The target is a bacterial cyclophilin-like domain-containing protein.

Target sequence: MKIQIKAKDAVLTATLSDSEAACDFASLLPLPLTMNDLFRREKYAHLPRAISEGGKRTHTYEVGDIAYWPPGPDVAIFYRHDGQRIPQPGIVVLGRIDSGVDVFDVPGSTSVTIALISGAQGRR

Starting minibinder sequence: SRAEREALRVIREFRGLEADTVARIAMKAVHRIRARSGPEDQRAAFAPLREALREVLAREPSEHLVQVLEELDR

The two are predicted to dock like this:
Amino acid sequence: MKIQIKAKDAVLTATLSDSEAACDFASLLPLPLTMNDLFRREKYAHLPRAISEGGKRTHTYEVGDIAYWPPGPDVAIFYRHDGQRIPQPGIVVLGRIDSGVDVFDVPGSTSVTIALISGAQGRR
Amino acid sequence: SRAEREALRVIREFRGLEADTVARIAMKAVHRIRARSGPEDQRAAFAPLREALREVLAREPSEHLVQVLEELDR
């Protein structure tokens, strides 16, 4: 499943996993989000509701990962690795940005709109 | 104030959590309070938050907690 992430100066694509969590996240789209910076490694935003935690749970991440933080409930995009682990309860992996994640390596908040790519919307 | 109530509610959540989890929760509260409050209310909310974070840091080292404390001092 492919999604579009439209930022101020760029449009990125990402590939969602086929997990229950990723499908439930997709059901919230389109989402306009103001994403705040956390620790100069990720941008995160509050989701309008909790989603399914059915998916790969992990305490590590890679640059480009899109993940769900259940206690938020938050979605996060990791744009830089700071060598630190994710604390309990960990993150649930939703997908990965295909390319261009470096546009998030800026200070402060970033406004985005996340949406299903037009062809994918027809299957819902 | 609303900001002070938010800070106190957030501090209650720190109990029993790892320092790095506390750091994530605290930084998110800082973002909410800054977005919703003027400077005077921010200062009032950040004072007890800073004290609580220092207590957590005293028990468990965390680079992320240090970053939150630095952010509160800006």

All structures here, and all judgements of whether an edit helps or harms binding, are computed rather than measured.

Does the binder edit H64N compromise binding?

Prediction: Yes, binding is expected to suffer. In the binder's helix 4, H64 rests against target F39 and Q84 and hydrogen-bonds to D82. Asparagine keeps F39 and hydrogen-bonds to Q84, but the D82 bond disappears, as does binder E63's bond to Q84. The starting design remains the parent, the design on which edits are made.

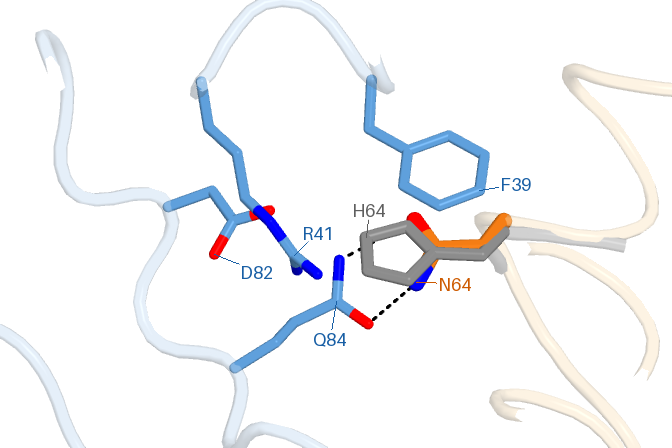
H64N beside target F39, R41, D82 and Q84, with the old side chain gray, the new one orange and target residues blue. Each close-up shows one of several predicted models, with close polar atoms joined by dashes; only those that persist from model to model count as bonds in the text.

How would you characterise the binding outcome of D20E/H64Y?

Prediction: Impaired binding in the model. Glutamate, in helix 2, adds a salt bridge to target R41, and tyrosine hydrogen-bonds to the same arginine. However, binder E18 and T21 lose their hydrogen bonds to the target's Q88 backbone, and binder E63 loses its bond to Q84. These losses may outweigh the gains.

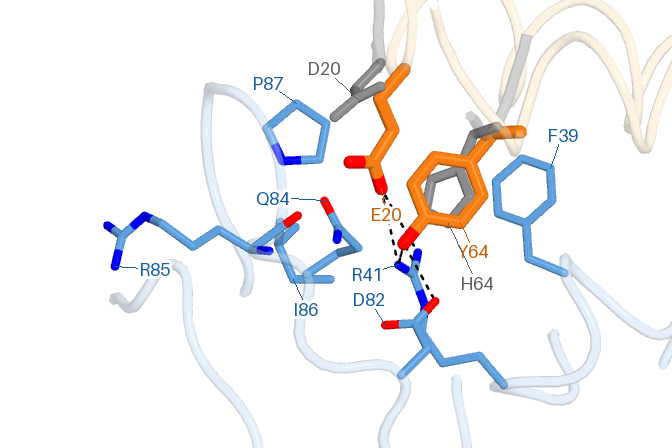
D20E/H64Y with target F39, R41, D82, Q84, R85, I86 and P87.

Could M27F cost the binder some of its grip?

Prediction: Yes, the predicted grip loosens sharply. M27, in helix 2, lies against target L38, whereas the variant cannot be placed reliably on the target. A rigid ring may not fit where flexible methionine does.

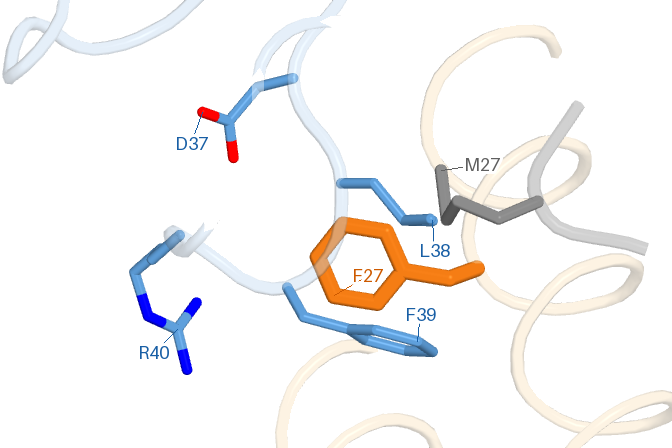
M27F near target D37, L38, F39 and R40.

Is E18L an improvement or a regression over the parent?

Prediction: A large regression in computed binding. The binder's loop glutamate touches target P87 and hydrogen-bonds to the Q88 backbone. Leucine's side chain cannot form that bond and finds no lasting contact.

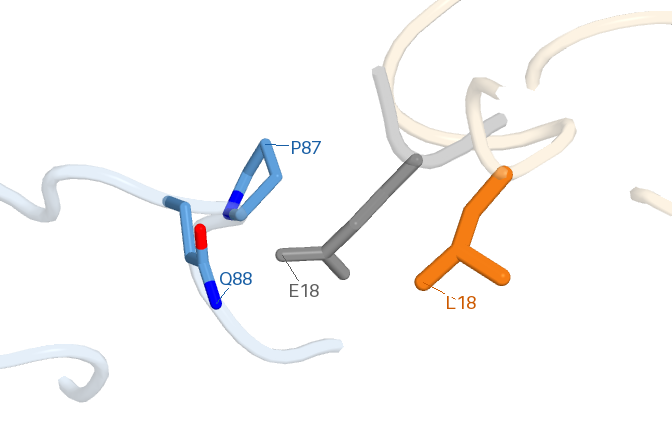
E18L near target P87 and Q88.

Is H64D predicted to strengthen or weaken binding?

Prediction: It is predicted to strengthen it. Aspartate stays against target F39 and forms a salt bridge with R41. That pairing apparently outweighs losing the hydrogen bond to target D82 and placing a like charge near it. H64D is carried forward.

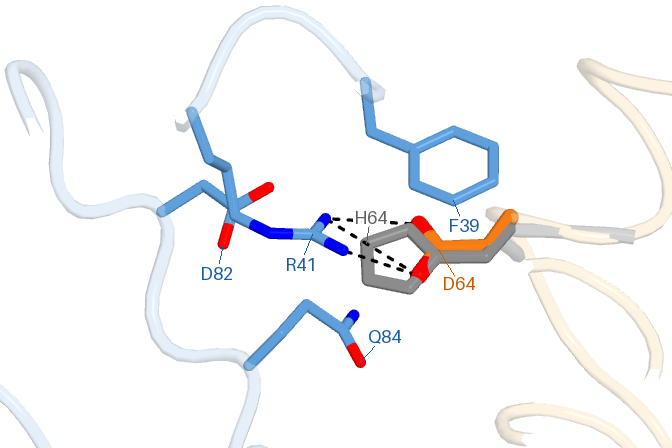
H64D with target F39, R41, D82 and Q84.

What does Q67A do to the strength of the complex?

Prediction: It strengthens the modelled complex. Both side chains contact target F39 from helix 4, so the contacts alone don't explain the gain. Perhaps a small nonpolar group suits the ring better than a flexible amide. The parent is now H64D/Q67A.

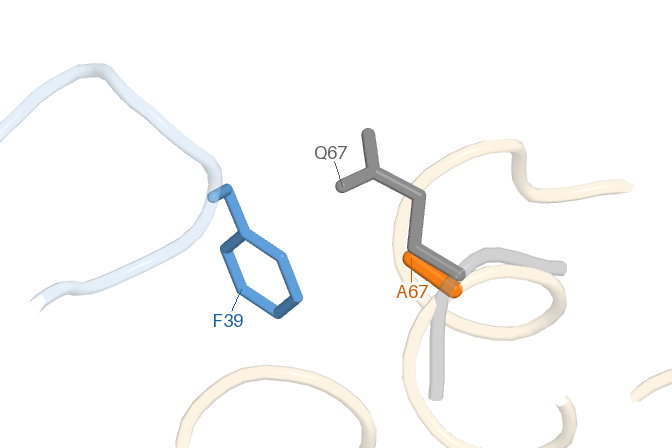
Q67A beside target F39.

Does D20E/D64P compromise binding?

Prediction: Yes, predicted binding is severely compromised, and no trustworthy bound arrangement emerges. Proline removes the charge that paired with target R41 and may distort helix 4, though its effect cannot be separated from that of D20E.

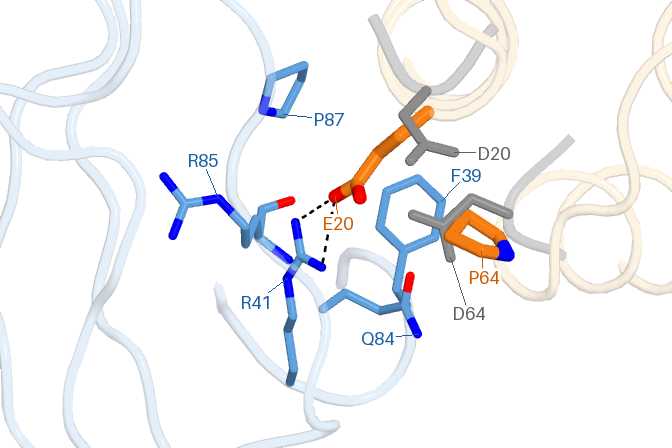
D20E/D64P with target F39, R41, Q84, R85 and P87.

What is the binding outcome of D64N?

Prediction: Greatly impaired binding is expected. Asparagine still touches target F39 and hydrogen-bonds to Q84, but the R41 salt bridge is gone, and binder A23 loses contact with F39. Because asparagine is nearly aspartate's shape, the negative charge is probably what matters.

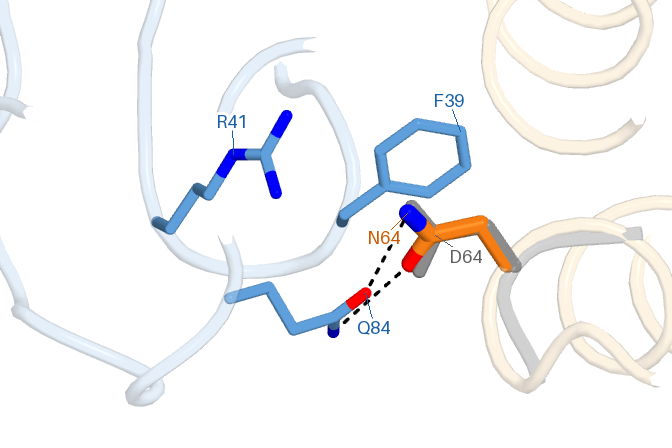
D64N with target F39, R41 and Q84.

Could D20L/T21S cost the binder some of its grip?

Prediction: No, the computed grip tightens. Where aspartate touched only target P87, leucine lies along Q84, R85 and P87. Serine keeps threonine's P87 contact, although binder positions 18 and 21 both give up hydrogen bonds to the target's Q88 backbone. Broader packing on this loop may compensate, but neither edit can be credited alone. Both join the parent.

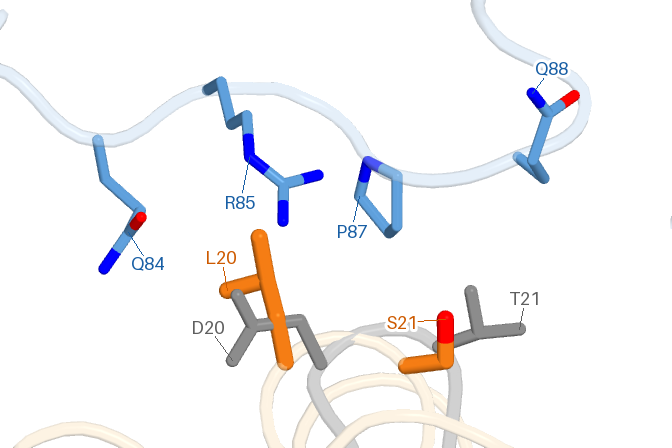
D20L/T21S with target Q84, R85, P87 and Q88.

Is D64Y an improvement or a regression over the parent?

Prediction: A steep regression in predicted binding. Tyrosine reaches target F39, R41, D82 and Q84, hydrogen-bonding to R41 and D82, but forfeits the salt bridge. Binder L20 also loses target Q84, and binder K28 loses target L38. A wider footprint seems a poor substitute for the charge pair.

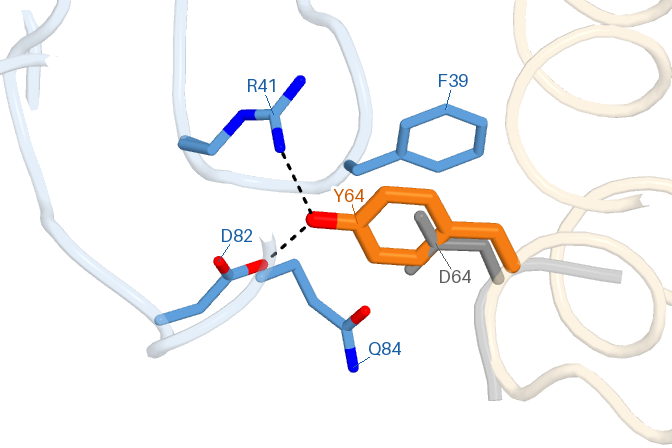
D64Y with target F39, R41, D82 and Q84.

Is M27I expected to strengthen or weaken binding?

Prediction: It is expected to weaken it greatly. The parent's methionine nestles against target L38 and F39, while the isoleucine variant has no dependable placement. Together with M27F, this suggests that hydrophobicity is not enough and a slender, unbranched chain fits best.

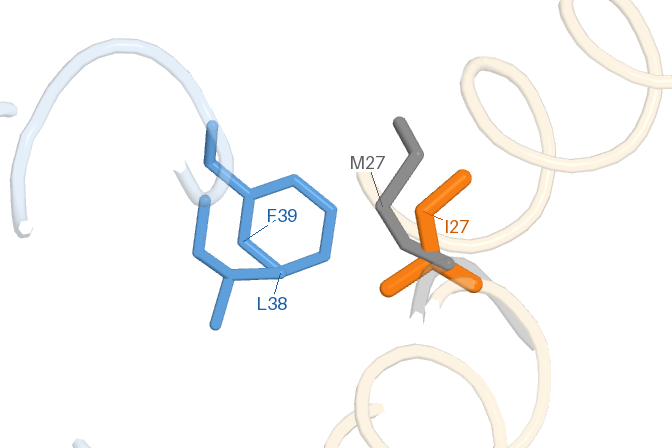
M27I beside target L38 and F39.

What does E18A/D64S do to the strength of the complex?

Prediction: It weakens the modelled complex drastically, leaving the binder's position uncertain. Two salt bridges are removed at once, from binder E18 to target R85 and from binder D64 to target R41. Either loss, or both, could be responsible.

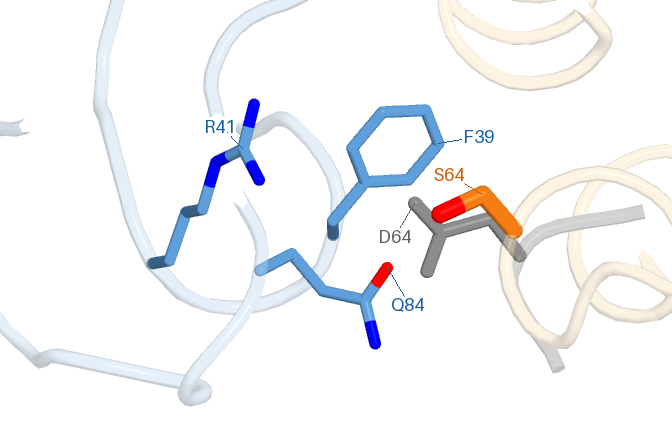
D64S with target F39, R41 and Q84.

Does A23L/A67N compromise binding?

Prediction: Yes, computed binding falls steeply, and no convincing complex results. In the parent, both alanines touch target F39, one from helix 2 and one from helix 4. Larger side chains may crowd the ring, though each edit's share is unknown.

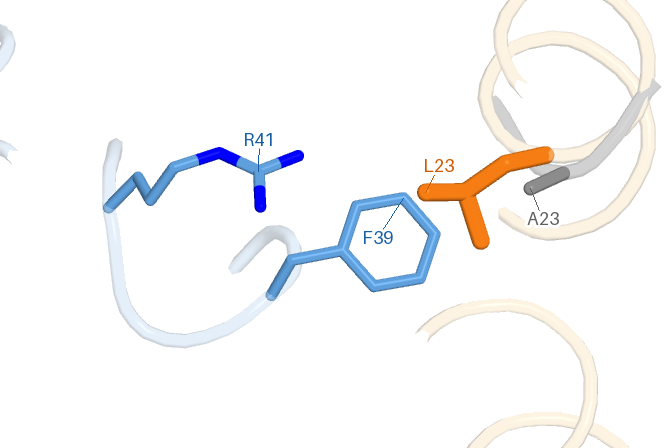
A23L, laid onto the parent's pose, near target F39 and R41.

How would you describe the binding outcome of K28L?

Prediction: Much poorer binding in the model. Leucine preserves this helix 2 position's contacts with target L38 and Y44 and adds W69, but cannot replace lysine's salt bridge to target D74. The charge appears to be worth more than the added nonpolar contact.

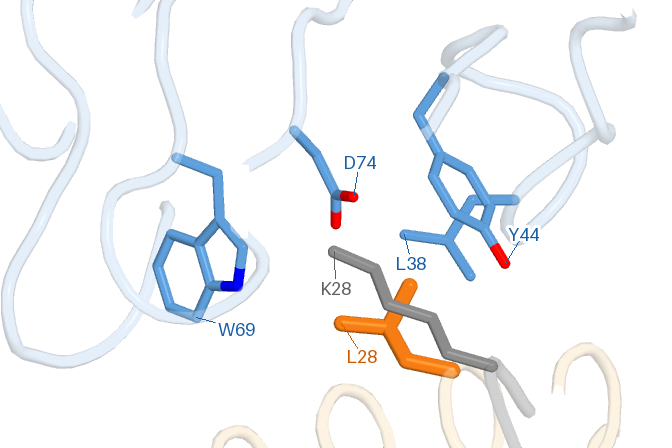
K28L with target L38, Y44, W69 and D74.

Could H31F cost the binder some of its grip?

Prediction: Yes, the modelled grip becomes far looser. From helix 2, histidine sits against target N36 and Y44 and hydrogen-bonds to the tyrosine. Phenylalanine only grazes target D37, suggesting that the site needs histidine's polar ring.

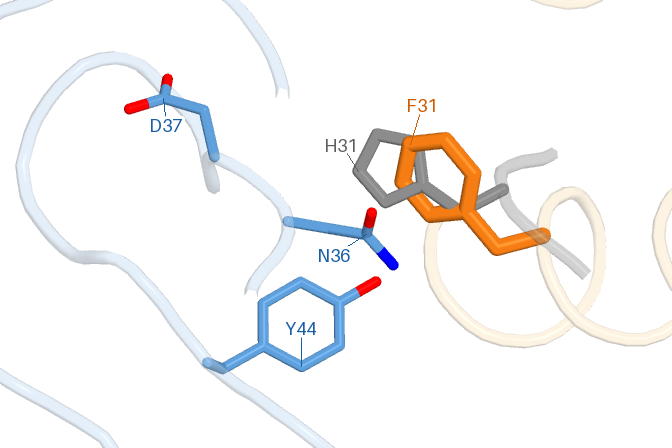
H31F near target N36, D37 and Y44.

Is D64V an improvement or a regression over the parent?

Prediction: A major regression in expected binding. Valine contacts target F39 and Q84 but offers R41 no charge, and binder L20, R24 and K28 each lose some of their former packing. As with asparagine and tyrosine, the missing salt bridge is the likely cause.

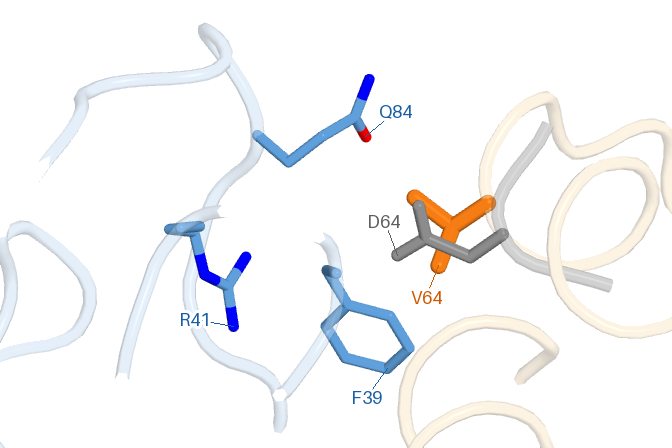
D64V with target F39, R41 and Q84.

Is L20D/A44R predicted to strengthen or weaken binding?

Prediction: It is predicted to weaken it substantially. Aspartate keeps target P87 but loses Q84 and R85, and binder E18's salt bridge to R85 disappears. Binder position 44, in helix 3, makes no persistent target contact before or after. L20D is therefore the likelier cause, though an indirect effect of A44R is possible.

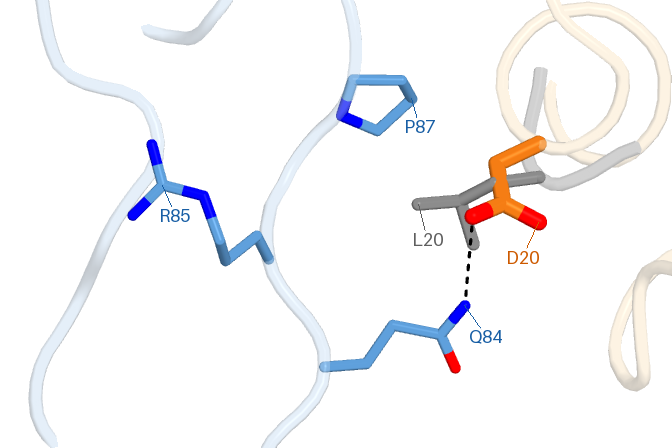
L20D with target Q84, R85 and P87.

The best design overall is D20L/T21S/H64D/Q67A, which is predicted to bind far better than the start.

Final sequence: SRAEREALRVIREFRGLEALSVARIAMKAVHRIRARSGPEDQRAAFAPLREALREVLAREPSEDLVAVLEELDR

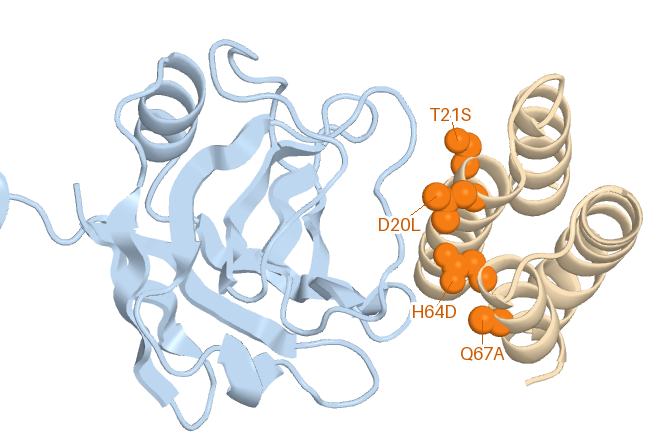
The final complex, with the target pale blue, the binder pale orange and side chains that differ from the start as orange spheres.

The predictions favor a binder that combines charge pairing with closely fitted packing. They call for aspartate at binder position 64 opposite target R41, lysine at 28 opposite target D74, and histidine at 31 to hydrogen-bond with target Y44. Glutamate is favored at 18, where it ends up paired with target R85. Binder R24 also pairs with target E42, though it is never edited.

Around target L38 and F39, the predictions prefer flexible methionine at binder position 27 and small alanines at 23 and 67. Along the target's Q84 to P87 loop, they favor binder L20 together with S21. The evidence for positions 20, 21 and 23 comes only from paired edits.

They argue against trading salt bridges for extra packing, putting a ring or branched chain at 27, enlarging both alanines beside F39, and making 18 or 31 nonpolar.